# Mutating a minibinder against an SCP-2 family protein

The target is an SCP-2 sterol transfer family protein from Nannocystis.

Target sequence: MNVQRFFNEDLPAALRRNPTGAAEIGGTYQFRISGPGGGEWWVEVTRTKTGVWQGYWPGAQCELAIDSADFKSLVTGDPDMADALATTGRLVVMGSKSLVARVGMLSQL

Starting binder: SEESIAFVIYEDEEEYEENKEKQKEQLIRFLKDPKKLRFVYEKFKKREKELKEKLKGKNLSKEERKRWKLRLRQAEDALKVMEKLIAQ

Co-folded model of the target and the binder:
């Protein structure tokens, strides 16, 4: 998976195709991806607003900081991957920890 | 869990006051590794900068301003702890 393509193309298109599925996931997420192909994006998948924006919004319910390789593992791995990464300091979560488990659902839209 | 690096953002000032020392102790325990400390520090510095920028906004409601101020204070308190750890 390519991080730039995921946030700039695949996810926005998936949100447009399946707004009901997006709203069922719920939440607002800030991603801070370091390393090759990284960047900053936030995602809103609420009943009133869906979209992906490039940049940083400190108002997101959940902020995740992770490098690009670990992000690929997070979105393709099992539900326990987030806790394993956080325990080793490879994933930093600020805000709502419970939304981290839903990150994989964004990739499966 | 207690072992995860997860930093709660409190939306209520009294709740933050009740928990800030526990959060400080957690921060010190988790960030003994200098590499992890620098990684987390840079993330909080960015957050501090962006919250200060939001507080410069001209059309903030009283409630939005209170919310951003509390978030900023939490980031600043965490950064003070990390700066002491870096100095060691």
């Amino acid at each position: 998976m390519n991080v730039q393509r995921f946030f700039n193309e695949d996810l926005p298109a998936a949100l447009r195709r399946n707004p009901t599925g997006a709203a069922e996931i719920g939440g607002t997420y800030q991603f801070r991806i370091s390393g090759p192909g990284g960047g900053e994006w936030w995602v809103e998948v609420t009943r009133t607003k869906t979209g992906v924006w490039q940049g940083y919004w400190p108002g997101a319910q959940c902020e995740l900081a992770i490098d690009s390789a670990d992000f690929k593992s997070l979105v393709t791995g099992d539900p326990d991957m987030a806790d394993a990464l956080a325990t080793t300091g490879r994933l930093v979560v600020m805000g709502s920890k419970s939304l981290v488990a839903r990150v994989g659902m964004l990739s499966q839209l | 869990s207690e072992e995860s690096i997860a930093f709660v953002i409190y939306e209520d000032e009294e709740e933050y006051e009740e928990n800030k020392e526990k959060q400080k102790e957690q921060l010190i325990r988790f960030l003994k590794d200098p590499k992890k400390l620098r990684f987390v520090y840079e993330k909080f510095k960015k957050r501090e900068k962006e919250l200060k920028e939001k507080l410069k906004g001209k059309n903030l409601s009283k409630e939005e301003r209170k919310r951003w101020k509390l978030r900023l204070r939490q980031a600043e308190d965490a950064l003070k702890v990390m700066e002491k750890l870096i100095a060691q």

All structures and outcomes here are computed, not measured, so real binding may differ.

## E to K at position 42, R to M at position 47

What happens when two charges change in the binder's second helix?

Prediction: The pair is strongly deleterious and is dropped. R47 originally forms a salt bridge with target E63 and hydrogen-bonds to target P58's backbone, while E42 only grazes target R32. The mutant cannot be placed reliably, and either mutation could be responsible.

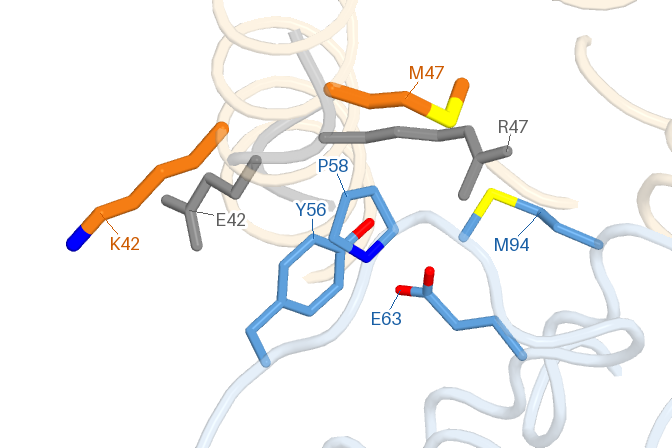
R to M at position 47 and E to K at position 42 (old side chains gray, new orange), with target Y56, P58, E63 and M94 (blue). Throughout, dashed lines are the polar contacts of just the one model drawn; the text follows the consensus of the predictions, so the two can differ.

## E to D at position 42

Does shortening this acidic side chain matter?

Prediction: The mutation is neutral, so E42 stays. Both side chains merely brush target R32, although binder R71 gains a hydrogen bond to target G59's backbone.

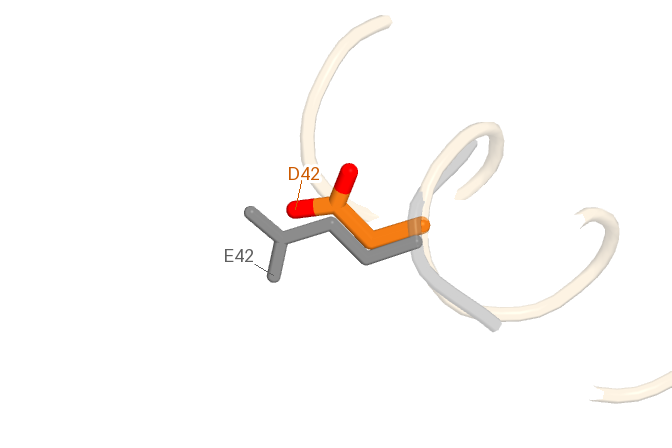
E to D at position 42, with no target residue close enough to draw.

## F to D at position 44

Can an acid replace this second-helix ring?

Prediction: Expected affinity falls sharply, and F44 stays. Its ring rests against target M94, a hydrophobic partner that probably suits a carboxylate poorly. No dependable binding pose emerges for the mutant.

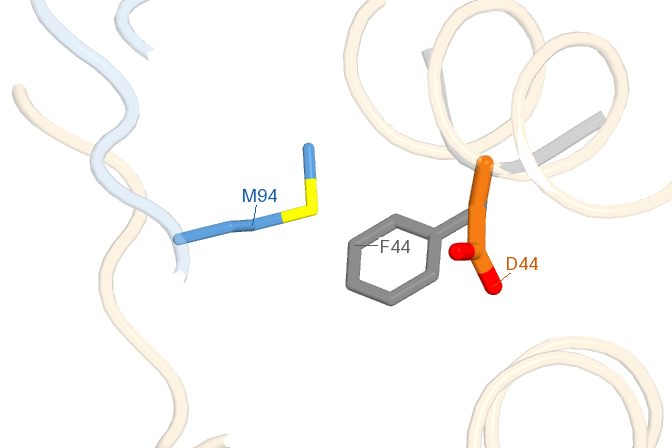
F to D at position 44, overlaid on the earlier pose, with target M94.

## K to D at position 36

What about reversing a charge earlier in that helix?

Prediction: This is strongly deleterious, so K36 remains. The mutant's placement is uncertain, and the lysine's faint contacts with target T88 and G89 do not explain so large an effect.

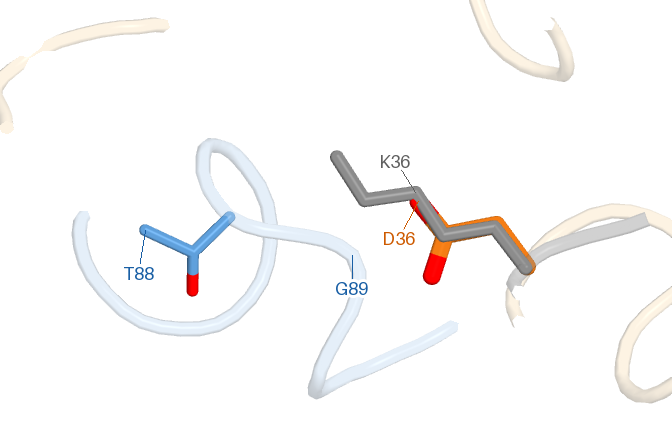
K to D at position 36, overlaid on the earlier pose, with target T88 and G89.

## S to N at position 4, K to I at position 46

How do mutations in the N-terminal loop and second helix fare together?

Prediction: They are expected to reduce affinity, and neither is kept. N4 loses serine's hydrogen bonds to target D83 and K97. I46 still meets target R32 but gives up target Y56 and a salt bridge to target E40. Losses at either position could matter.

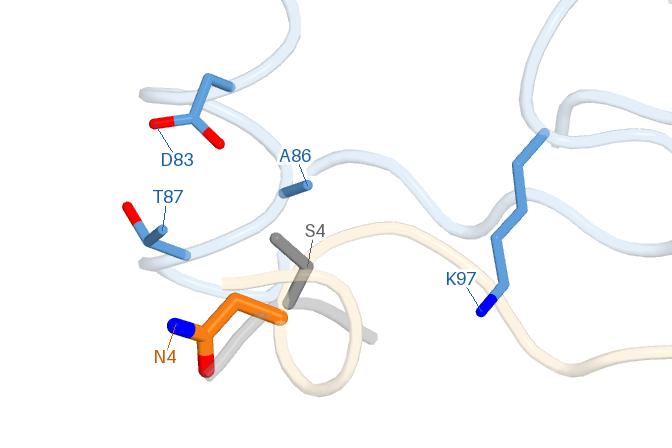
S to N at position 4, with target D83, A86, T87 and K97.

## S to E at position 1

Does an acid at the binder's tip change anything?

Prediction: It is neutral and is not retained. S1 only skims target D83 and K97, and glutamate makes no lasting contact, so little seems at stake.

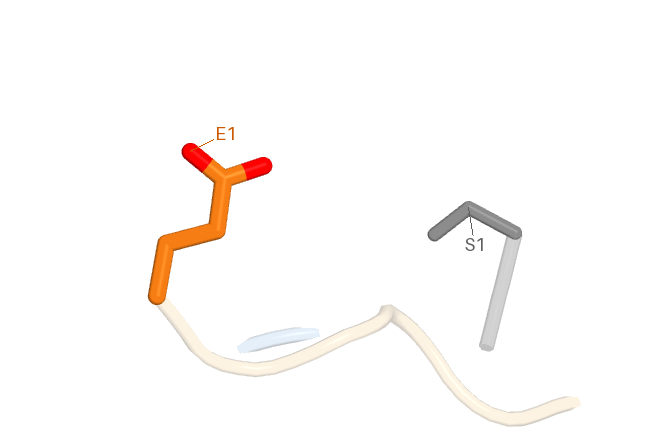
S to E at position 1, with the old binder overlaid on the new pose and no target residue close enough to draw.

## R to Y at position 47

Can tyrosine stand in for arginine?

Prediction: Modelled affinity is lower, so R47 stays. The mutant has no trustworthy pose, but an uncharged ring cannot reproduce the salt bridge to target E63, which plausibly explains the cost.

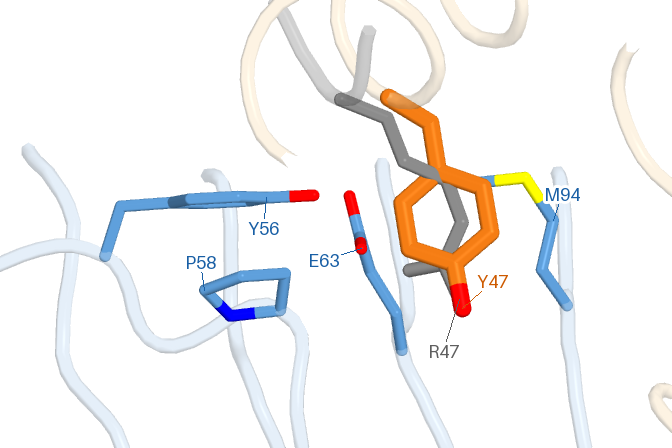
R to Y at position 47, with target Y56, P58, E63 and M94.

## L to I at position 51

Are these isomers interchangeable in the second helix?

Prediction: The swap is strongly deleterious and is discarded. L51 lies against P58 in a target loop, whereas the mutant cannot be confidently positioned. Isoleucine branches closer to the backbone, which may disturb that fit or the helix itself.

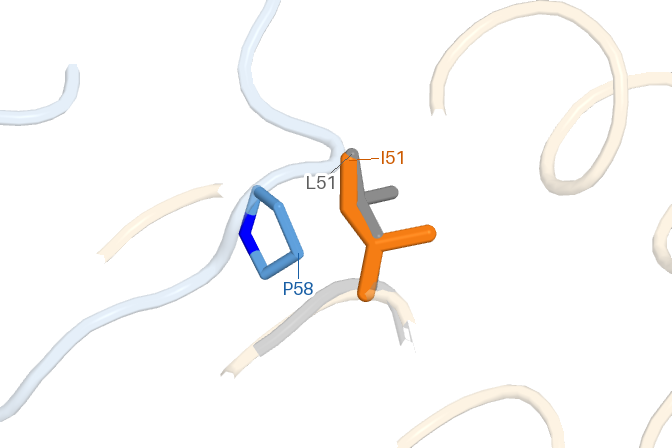
L to I at position 51, overlaid on the earlier pose, with target P58.

## K to V at position 43

What if a small hydrophobic residue replaces this second-helix lysine?

Prediction: The mutation is beneficial, giving the best design so far. K43 holds a positive charge beside the target's positive R32. Valine preserves the backbone hydrogen bond to that arginine and the contact with target A65, and also reaches target V92. Less repulsion and better nonpolar packing probably both help. Binder R47 also gains a hydrogen bond to target Y56.

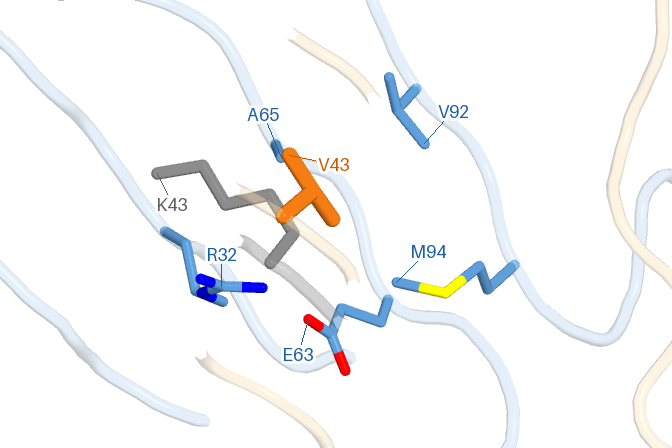
K to V at position 43, with target R32, E63, A65, V92 and M94.

## S to G at position 4, R to A at position 71

With V43 in place, what does trimming two side chains do?

Prediction: Computed affinity drops, so both are restored. G4 loses the hydrogen bond to target D83, and A71, in the third helix, loses those to the backbone of target P58 and A60. Other contacts shift too, leaving the cause unresolved.

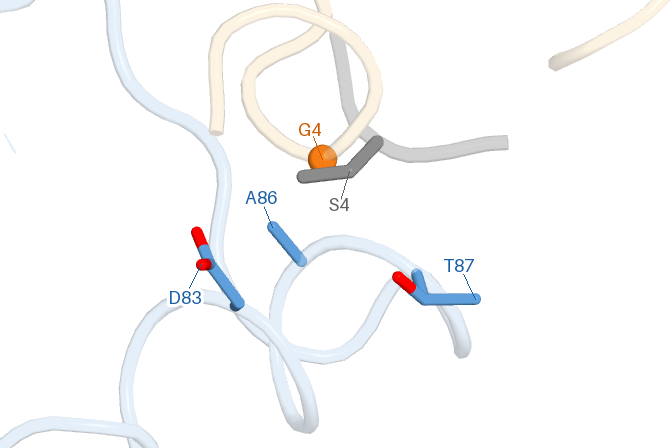
S to G at position 4, with target D83, A86 and T87.

## E to Q at position 42

Does removing this charge make a difference?

Prediction: The effect is neutral, and E42 remains. Neither residue steadily touches the target in this design, which likely explains the tolerance.

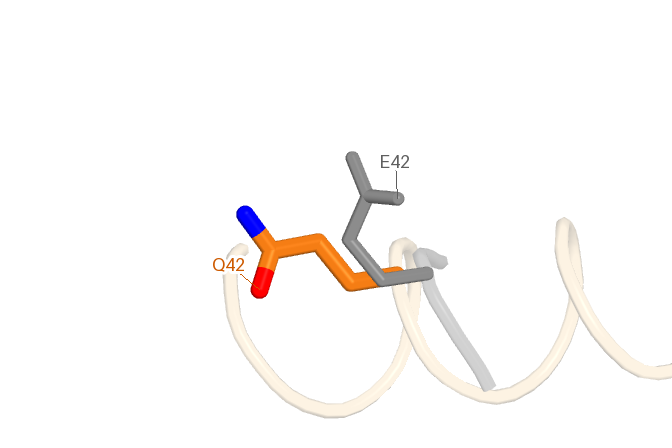
E to Q at position 42, with no target residue close enough to draw.

## F to D at position 7

How does the N-terminal loop respond to trading a ring for an acid?

Prediction: The trade is deleterious, so F7 stays. D7 retains the backbone hydrogen bonds with target V93 and G95 and still touches target M94, but loses target V92. The ring's hydrophobic surface seems to add something beyond backbone pairing.

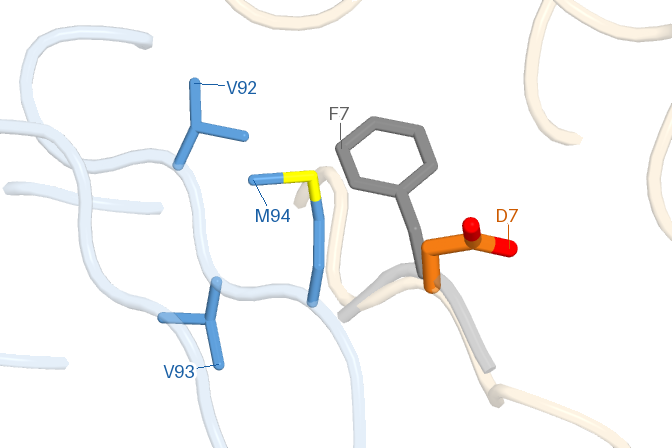
F to D at position 7, with target V92, V93 and M94.

## I to F at position 5, K to A at position 54

What follows from enlarging a loop residue while shrinking a second-helix one?

Prediction: The pair is expected to enhance affinity, and both join V43 in the best design so far. Position 5 makes only glancing contact before and after. A54 keeps target P58 but loses target Y56. Elsewhere, binder F30 gains target T87 and G89, and binder F39 gains target I66, while binder F7 loses target V92. The benefit may be indirect, and neither mutation can be credited alone.

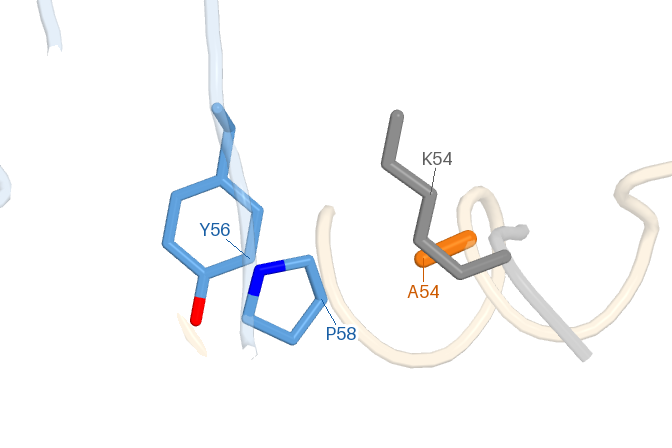
K to A at position 54, with target Y56 and P58.

## A to W at position 6, K to N at position 46

How does a bulkier loop combine with an uncharged position 46?

Prediction: Together they are neutral, and neither is adopted. W6 keeps target V93 and K97 and adds a hydrogen bond to target G95's backbone. N46 loses the salt bridge to target E40 but removes a positive charge near target R32. These effects may cancel.

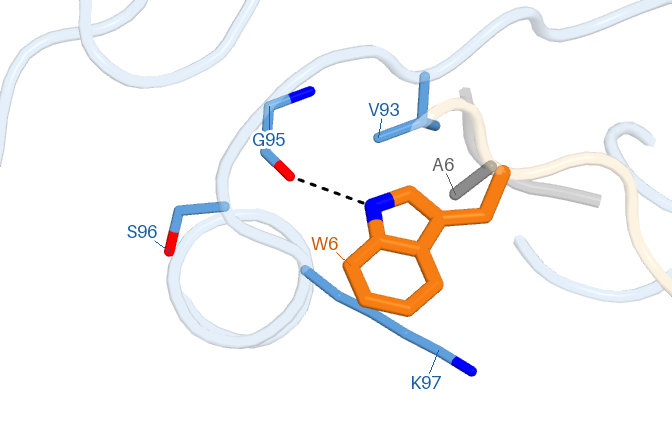
A to W at position 6, with target V93, G95, S96 and K97.

## F to R at position 39

Can arginine take over from this second-helix phenylalanine?

Prediction: Expected affinity is about unchanged, and F39 stays. R39 gives up packing against target A65, I66, R90 and V92 and puts a like charge near target R90. Binder V43 regains a backbone hydrogen bond to target R32, but the contacts do not readily explain this tolerance.

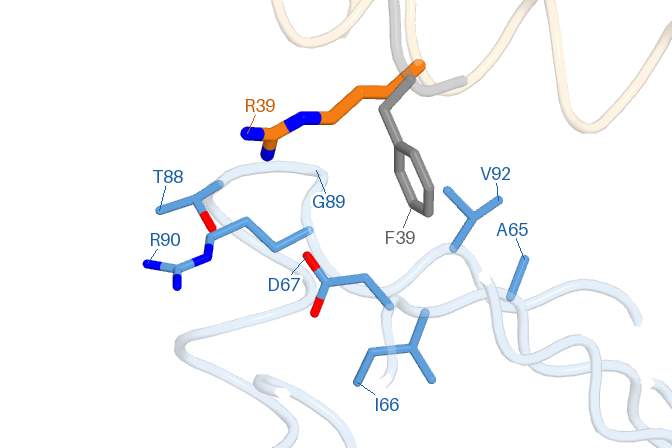
F to R at position 39, with target A65, I66, R90 and V92 among those drawn.

## E to L at position 50

What if this second-helix acid becomes nonpolar?

Prediction: Modelled affinity is higher, and L50 is kept. E50 forms a salt bridge with target R32 but sits near the target's negative E40. Leucine lies against target R32 and Y56, and binder V43 recovers its backbone hydrogen bond to that arginine. Packing and reduced repulsion apparently outweigh the lost bridge.

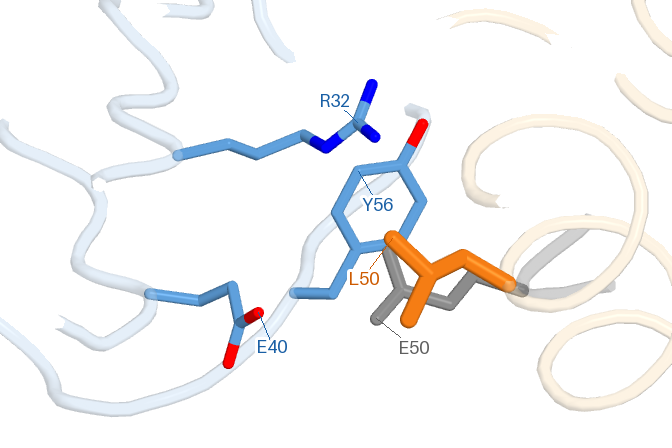
E to L at position 50, with target R32, E40 and Y56.

## What this target wants from a binder

The best design overall carries F5, V43, L50 and A54, and its predicted affinity is far higher than the starting binder's.

Final binder: SEESFAFVIYEDEEEYEENKEKQKEQLIRFLKDPKKLRFVYEVFKKREKLLKEALKGKNLSKEERKRWKLRLRQAEDALKVMEKLIAQ

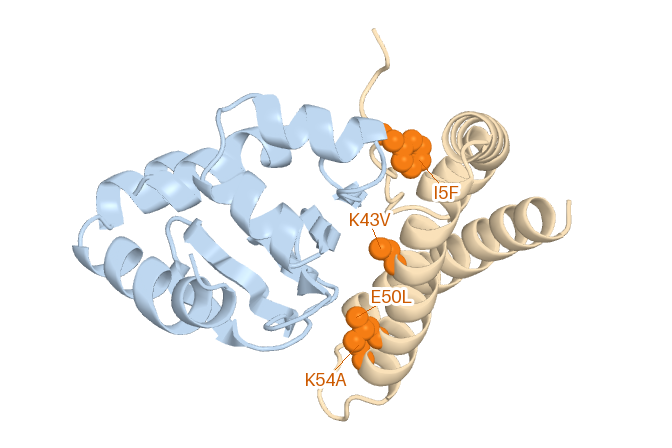
The final complex, with the target pale blue, the binder pale orange and mutated side chains as orange spheres.

The predictions favor a binder loop whose backbone pairs with target V93 and G95, with hydrophobic rings at binder positions 7 and 44 against target M94. In the second helix, they favor valine at 43 against target A65 and V92, leucine at 50 against target R32 and Y56, leucine at 51 against target P58, and arginine at 47 for target E63. Binder K36, which in the final model hydrogen-bonds to target T87's backbone, is worth keeping. Binder S4 and R71 may be too, though they change only in paired mutations.

The predictions disfavor aspartate at binder positions 7, 36 and 44, tyrosine at 47 and isoleucine at 51. They also suggest avoiding like charges at 43 and 50, beside target R32 and E40 respectively. Binder positions 1, 39 and 42 tolerate the single mutations tried.